A nanobody against a bacterial ABM domain-containing protein

The target was a bacterial ABM domain-containing protein: MSRGGPAPVDHGVRVLVFYATDDVAGIETAYHEAGRLLAGTPGLLGNELLRSLHDPDGFVVASSWSSRREFDAWERGTDHKGQTGPLRRFTDTRLSRPFGVYQVTGRY

The starting binder was a nanobody: QLQLVESGGGLVQAGGSLRLSCTASGSVDDMGWFRQGPGKEREFVAYIEWSDGKTYYADSVKGRFTISRDNAKNTLYLQMNSLKSEDTAVYYCAAWGDGLPYRIVWGKGTRVTVSS

Predicted starting complex, target first:
């Protein structure tokens, strides 16, 4: 960041969590269980389960948050323990860091 | 920093049993066991949810392995019965740390060798 430029606008957060499994029915069931628990969370704009087109065992849960503040409040709260648990057993152990949390810095 | 200390691995004859333990040094959320056999990628074995104690097992171990935890001792267990040569692996304890929903801590692993 250059010194003296405008402060970044809070365009929200994108979270990508990576999973690997050959149990497609299992991860889909776990995803919907987690999604029901997440419904109505302040700041959560959307949540999707993605299957890799290049790796048939690869999956991503992608979520969109309206602001950094709302994501941080959720992350620091206690509610997330129950909301993310159903998917944890599918964690992609082939990756050293099976998640990414990103602040949006550009949009069209 | 949260640390996991595993024990209980060793050499056992096919058909035998072993019990693995994993003690966490601090507050943990869900916990599980993974394993890595020779020439294979790390794979899921068993998992237990913190909130309600619900358990999950890989098909390859269902009916033979039992996961449990003692929250007062901050300790995870894996009872492994009817062991097969295919169960030969390094077994890793995994725990989700309190504070971040995606943070995983791994133990260093304990080796299980099943002889014919």
């Amino acid at each position: 960041m250059s010194r003296g430029g405008p402060a970044p606008v809070d365009h929200g957060v994108r979270v990508l969590v990576f999973y690997a499994t050959d149990d497609v029915a299992g991860i889909e069931t776990a995803y919907h269980e987690a999604g029901r628990l997440l419904a109505g969370t302040p700041g959560l704009l959307g949540n999707e389960l993605l299957r890799s087109l290049h790796d048939p065992d690869g999956f991503v849960v992608a979520s969109s948050w309206s602001s950094r503040r709302e994501f941080d409040a959720w992350e620091r709260g206690t509610d997330h323990k129950g909301q993310t648990g159903p998917l944890r057993r599918f964690t992609d152990t082939r990756l050293s860091r099976p998640f990414g949390v990103y602040q949006v810095t550009g949009r069209y | 920093q949260l640390q996991l200390v595993e024990s209980g691995g060793g050499l056992v004859q096919a058909g035998g049993s072993l019990r693995l333990s994993c003690t966490a040094s601090g507050s943990v959320d869900d916990m599980g066991w993974f394993r890595q056999g020779p020439g294979k990628e790390r794979e899921f074995v068993a998992y237990i949810e913190w909130s309600d104690g619900k358990t999950y097992y890989a098909d390859s171990v269902k009916g033979r392995f039992t996961i449990s935890r003692d929250n007062a001792k901050n300790t995870l267990y894996l009872q492994m019965n009817s062991l097969k040569s295919e169960d030969t692996a390094v077994y890793y304890c995994a725990a989700w740390g309190d504070g971040l929903p995606y943070r995983i801590v791994w133990g260093k692993g304990t080796r299980v060798t099943v002889s014919s």

Residues are numbered sequentially along each chain, not by an antibody scheme. All structures and binding changes described here were computed, and none was measured.

The target site combined a hydrophobic patch (Val15, Val17, Phe71, Trp74, Phe99, Val101) with basic helical residues (Lys81, Arg88, Arg89) and a loop bearing Thr91 and Thr93. Initially, the binder's Tyr102 covered the patch, while its Asp29 and Asp30 formed salt bridges with target Arg88.

1. The first variant had isoleucine in place of Glu49, histidine in place of Trp96 and leucine in place of Pro101. On the target, Glu49 had grazed Gly85 and Pro86, Trp96 had lain against Arg88, and Pro101 had touched Trp74, Glu75 and His80, with a backbone hydrogen bond to Arg88. Predicted binding went down. Leu101 reached target Thr84 but lacked that bond, one possible cost among three simultaneous changes.

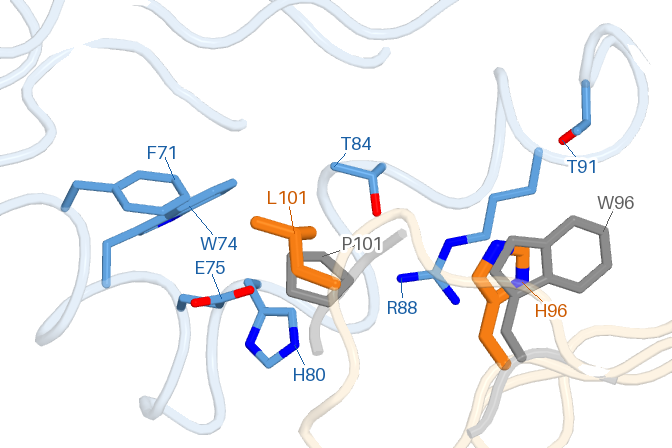
Leucine in place of Pro101 and histidine in place of Trp96 near target Trp74, His80 and Arg88, with old side chains gray, new ones orange and target residues blue. Here and below, any dashes link polar atoms that lie close in one sampled model; the description keeps to bonds found in a majority of the models.

2. Arginine went in place of Asp29, which had touched target Lys81 and paired with Arg88. In this binder, the replacement impaired modelled binding. The salt bridge disappeared and the new positive charge sat near Lys81, suggesting repulsion.

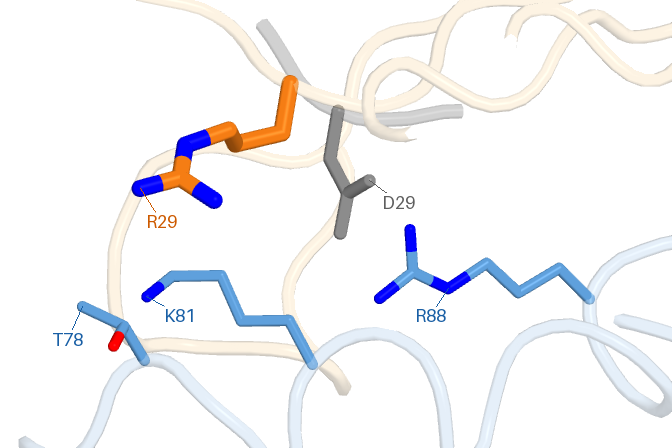
Arginine in place of Asp29, near target Lys81 and Arg88.

3. This variant carried lysine in place of Asp29, leucine in place of Gly99 and aspartate in place of Pro101. Asp29 and Pro101 had both engaged target Arg88, while Gly99 had brushed target Glu75 and His80. Predicted binding trailed far behind that of the working design, still the starting sequence. No reliable pose emerged, so contacts could not explain the loss.

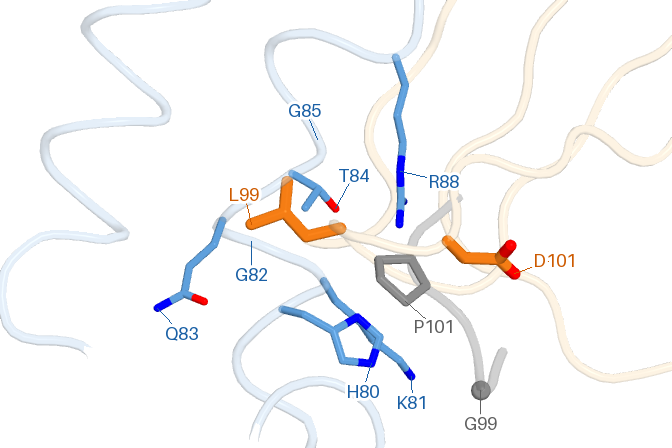
Leucine in place of Gly99 and aspartate in place of Pro101, laid onto the earlier pose near target His80 and Arg88.

4. The binder received tyrosine in place of Leu100, leucine in place of Pro101 and asparagine in place of Tyr102. Leu100 had only skimmed target Glu75 and His80, Pro101 had rested on those residues and Trp74, and Tyr102 had covered the hydrophobic patch. Computed affinity rose, and this became the working design. In a shifted pose, Tyr100 lay against target Val17, Phe71, Trp74 and nearby helical residues, with a backbone hydrogen bond to Glu75. Leu101 met target Phe71, Phe99 and Val101, while Asn102 made little contact. Sharing the patch between two side chains probably helped, though no replacement could be credited alone.

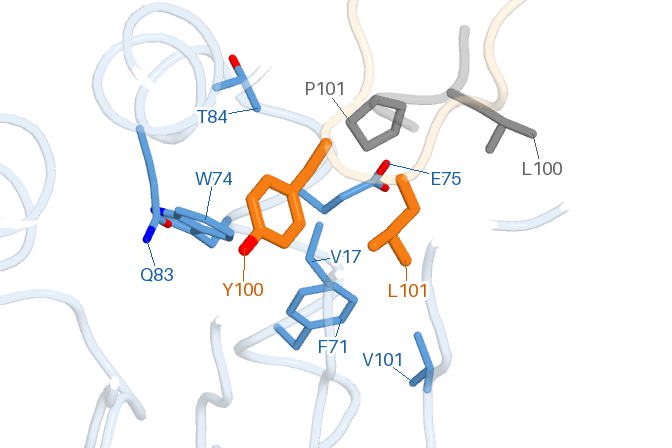
Tyrosine in place of Leu100 and leucine in place of Pro101 near target Phe71 and Trp74, with the old binder laid onto the new pose.

5. Next came asparagine in place of Asp98, methionine in place of Gly99 and arginine in place of Tyr100. The old residues had made backbone hydrogen bonds to target His80, Lys81, Arg88 and Glu75, and Tyr100 had occupied the patch. The change badly hurt predicted binding. All three new residues made scant contact, and charged arginine was probably ill suited to the nonpolar surface.

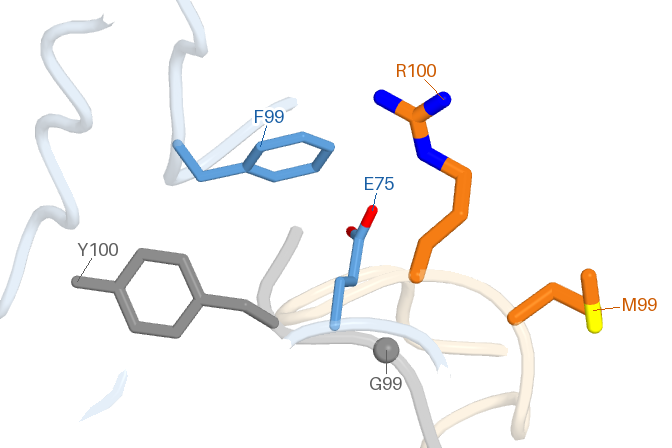
Arginine in place of Tyr100 and methionine in place of Gly99 near target Glu75 and Phe99, with the old binder laid onto the new pose.

6. Methionine was tried in place of Ile104, which had rested on target Thr91. Modelled binding went up, and the replacement was carried forward. Methionine kept the same partner, and binder Tyr47 gained a hydrogen bond to the backbone of target Gly85. The flexible, unbranched side chain may have let the interface settle.

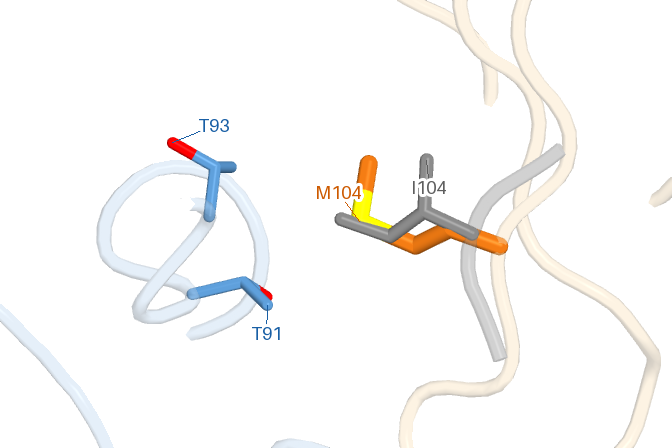
Methionine in place of Ile104, near target Thr91 and Thr93.

7. Phenylalanine went in place of Tyr100, which had spanned target Val15, Val17, Phe71, Trp74, Glu75, His80 and Thr84. The replacement greatly impaired predicted binding. The ring kept all those partners, so local contacts did not explain the result. Elsewhere, binder Asp29 lost its salt bridge to target Lys81 and binder Tyr47 its hydrogen bond, hinting at an indirect role for the hydroxyl.

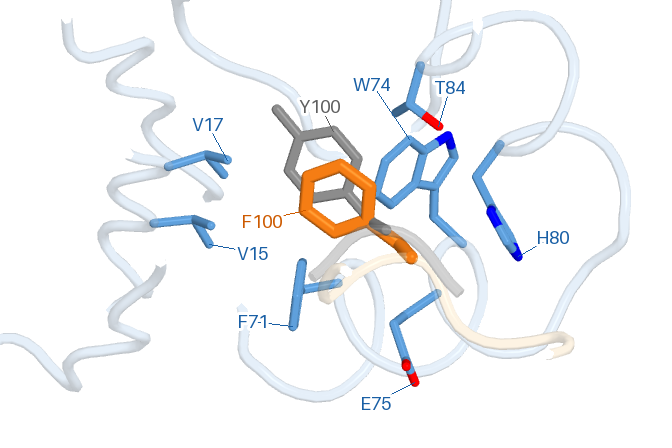
Phenylalanine in place of Tyr100, near target Val17, Phe71 and Trp74.

8. This variant combined aspartate in place of Tyr56, phenylalanine in place of Tyr100 and glycine in place of Arg103. The old residues had touched the target's Arg89, hydrophobic patch and Phe99, respectively. Computed binding fell far short of the working design's. Asp56 gained a salt bridge to Arg89, apparently too little compensation: Phe100 lost target His80 and Thr84, and Gly103 hardly reached Phe99.

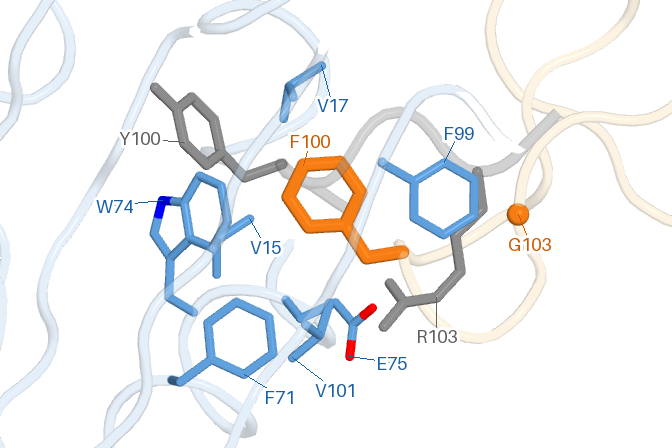
Phenylalanine in place of Tyr100 and glycine in place of Arg103 near target Trp74 and Phe99, with the old binder laid onto the new pose.

9. Histidine in place of Trp96 accompanied phenylalanine in place of Tyr100 and isoleucine in place of Arg103. Trp96 had hydrogen-bonded to target Thr91, Tyr100 had filled the patch, and Arg103 had touched target Phe99. Predicted affinity fell sharply. The pose shifted, the Thr91 bond vanished, and Phe100 left target Trp74 for Phe99 and Val101, suggesting a poorly seated loop.

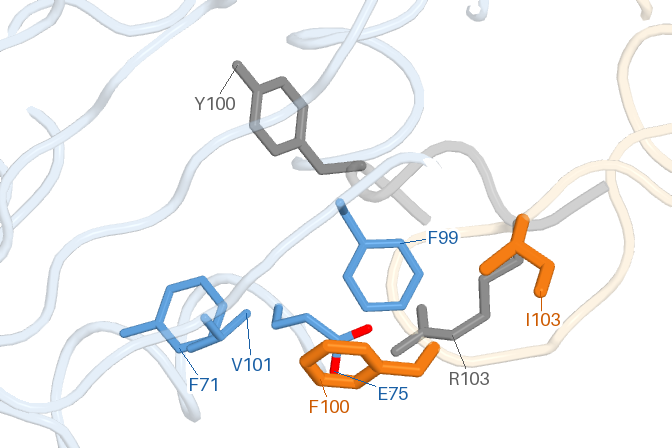
Phenylalanine in place of Tyr100 and isoleucine in place of Arg103 near target Phe71 and Phe99, with the old binder laid onto the new pose.

10. Histidine in place of Trp96 and phenylalanine in place of Tyr100 were next joined by proline in place of Asp98, which had paired with target Lys81. The change hurt modelled binding. Pro98 found no stable partner and His96 lacked the bond to target Thr91. These losses may have outweighed a new backbone hydrogen bond between Phe100 and target Arg88.

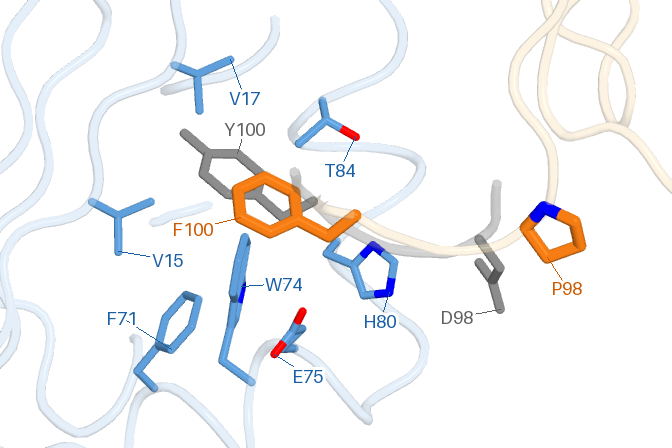
Phenylalanine in place of Tyr100 and proline in place of Asp98, near target Trp74 and His80.

11. Isoleucine was tested alone in place of Glu49, which had rested against target Gly85. Predicted binding went down steeply. Isoleucine still touched Gly85, but binder Tyr100 lost target Phe71 and Glu75, and binder Asn102 lost a hydrogen bond to target Arg88. The damage therefore seemed indirect.

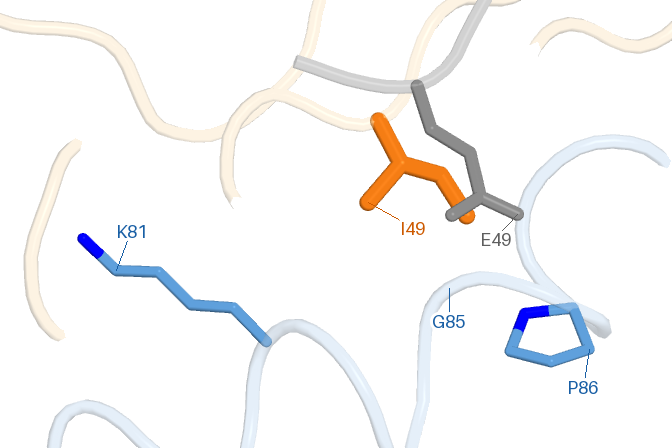
Isoleucine in place of Glu49, near target Gly85 and Pro86.

12. Histidine was tested alone in place of Trp96, which had lain against target Arg88 and bonded to Thr91. In this binder, it severely impaired computed binding. Histidine kept the Arg88 contact but not the bond, and binder Gly97 lost its backbone hydrogen bond to Arg88. The larger indole probably bridged a gap that histidine could not.

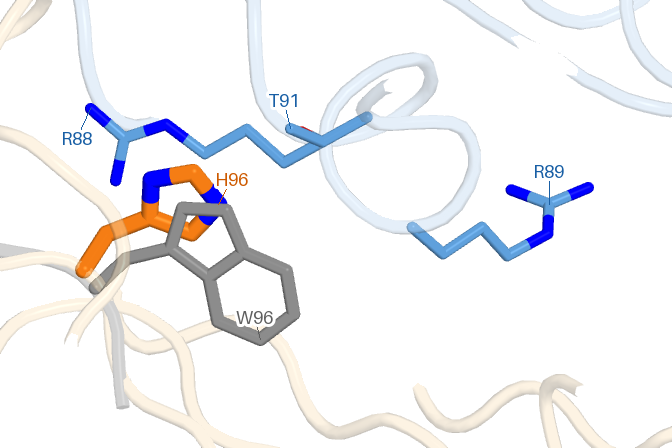
Histidine in place of Trp96, near target Arg88 and Thr91.

13. This variant had arginine in place of Gly97, threonine in place of Gly99 and arginine in place of Tyr100. Both glycines had made backbone hydrogen bonds to target Arg88, with Tyr100 on the patch. Predicted binding lagged far behind that of the working design. Thr99 still bonded to Arg88, but Arg97 had no lasting contact and Arg100 retained only target Trp74. Lost hydrophobic contact and extra positive charge beside a basic site were both plausible causes.

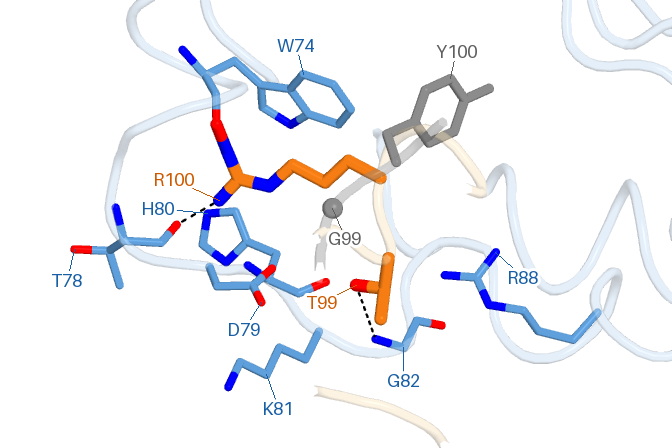
Arginine in place of Tyr100 and threonine in place of Gly99, near target Trp74 and Arg88.

14. The binder received glutamine in place of Asp29 and tyrosine in place of both Leu101 and Asn102. Asp29 had paired with target Lys81 and Arg88, Leu101 had touched target Glu75, Phe99 and Val101, and Asn102 had bonded to target Tyr19 and Arg88. Modelled affinity fell markedly. Tyr101 moved to target Trp74, Tyr102 took over leucine's former partners, and neutral Gln29 formed no salt bridges. A looser hold on Arg88 probably contributed.

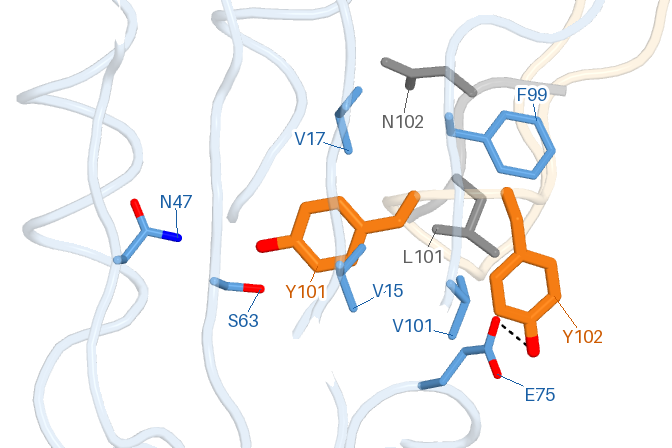
Tyrosine in place of Leu101 and Asn102, near target Glu75, Phe99 and Val101.

15. Leucine went in place of Glu49, the neighbor of target Gly85. The change greatly hurt predicted binding. Leucine kept that contact, but the binder lost polar links to target Lys81, Arg88 and Thr91 elsewhere. Together with the isoleucine result, this suggested that a nonpolar side chain here disturbed the wider interface.

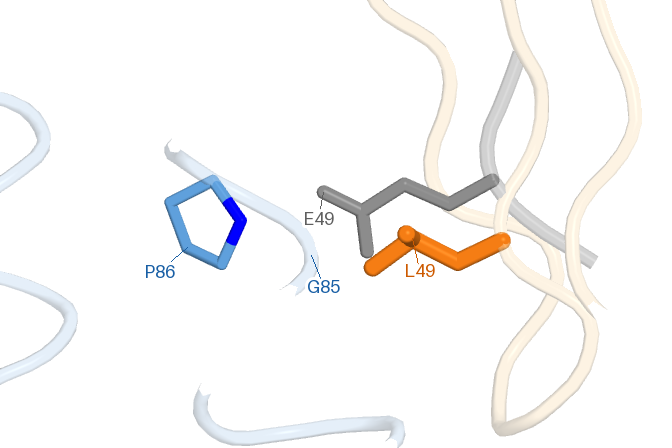
Leucine in place of Glu49, near target Gly85 and Pro86.

16. Lysine in place of Trp96 came with isoleucine in place of Tyr100 and phenylalanine in place of Leu101. The old residues had engaged the target's Arg88, Thr91 and hydrophobic patch. Computed binding went far down. The pose was too uncertain to show why.

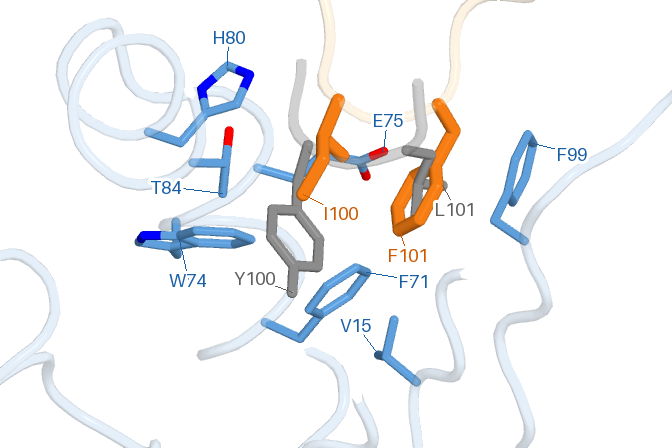
Isoleucine in place of Tyr100 and phenylalanine in place of Leu101, with target Phe71, Trp74 and Phe99.

17. This variant carried isoleucine in place of Tyr47, serine in place of Gly97 and tyrosine in place of Asn102. Tyr47 had engaged target Gly85, Arg88 and Arg89, and the other two had hydrogen-bonded to Arg88. Together the replacements strongly impaired predicted binding. In a shifted pose, Tyr102 reached target Val15, Val17 and Phe99, but all three positions lost their hydrogen bonds, probably a poor exchange.

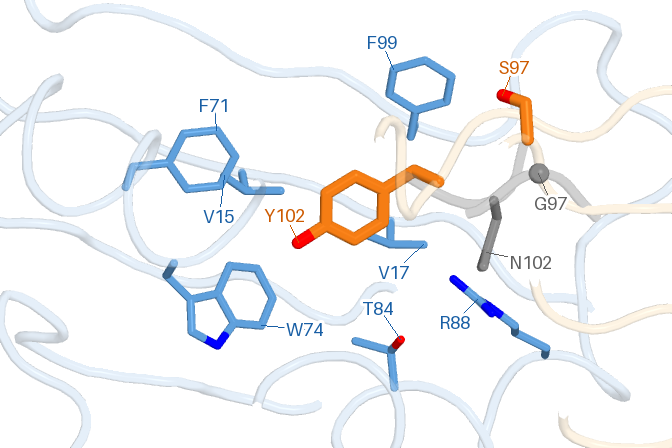
Tyrosine in place of Asn102 and serine in place of Gly97, near target Val15, Arg88 and Phe99.

The best design overall was variant 6: QLQLVESGGGLVQAGGSLRLSCTASGSVDDMGWFRQGPGKEREFVAYIEWSDGKTYYADSVKGRFTISRDNAKNTLYLQMNSLKSEDTAVYYCAAWGDGYLNRMVWGKGTRVTVSS

It carried Tyr100, Leu101, Asn102 and Met104, and its predicted binding far surpassed that of the starting nanobody. Its interface was modelled with moderate confidence.

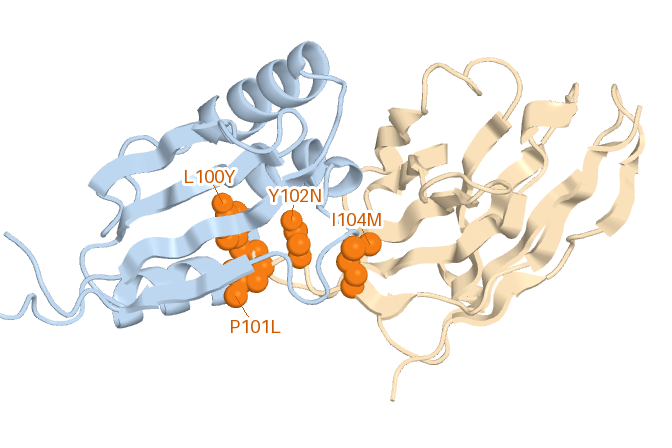
The whole complex, with the target pale blue, the binder pale orange and the replaced side chains as orange spheres.

The predictions favored a binder that covered the target's hydrophobic patch with tyrosine at 100 and leucine at 101, followed by a small polar asparagine at 102. They favored aspartates at 29, 30 and 98 facing target Lys81 and Arg88, with glycines at 97 and 99 offering backbone bonds to Arg88. Tryptophan at 96 and methionine at 104 suited target Thr91, as tyrosine at 47 and glutamate at 49 suited target Gly85. Single replacements argued against arginine at 29, isoleucine or leucine at 49, histidine at 96 and even phenylalanine at 100. Arginine at 100 also looked unfavorable, although it was tested only in combination.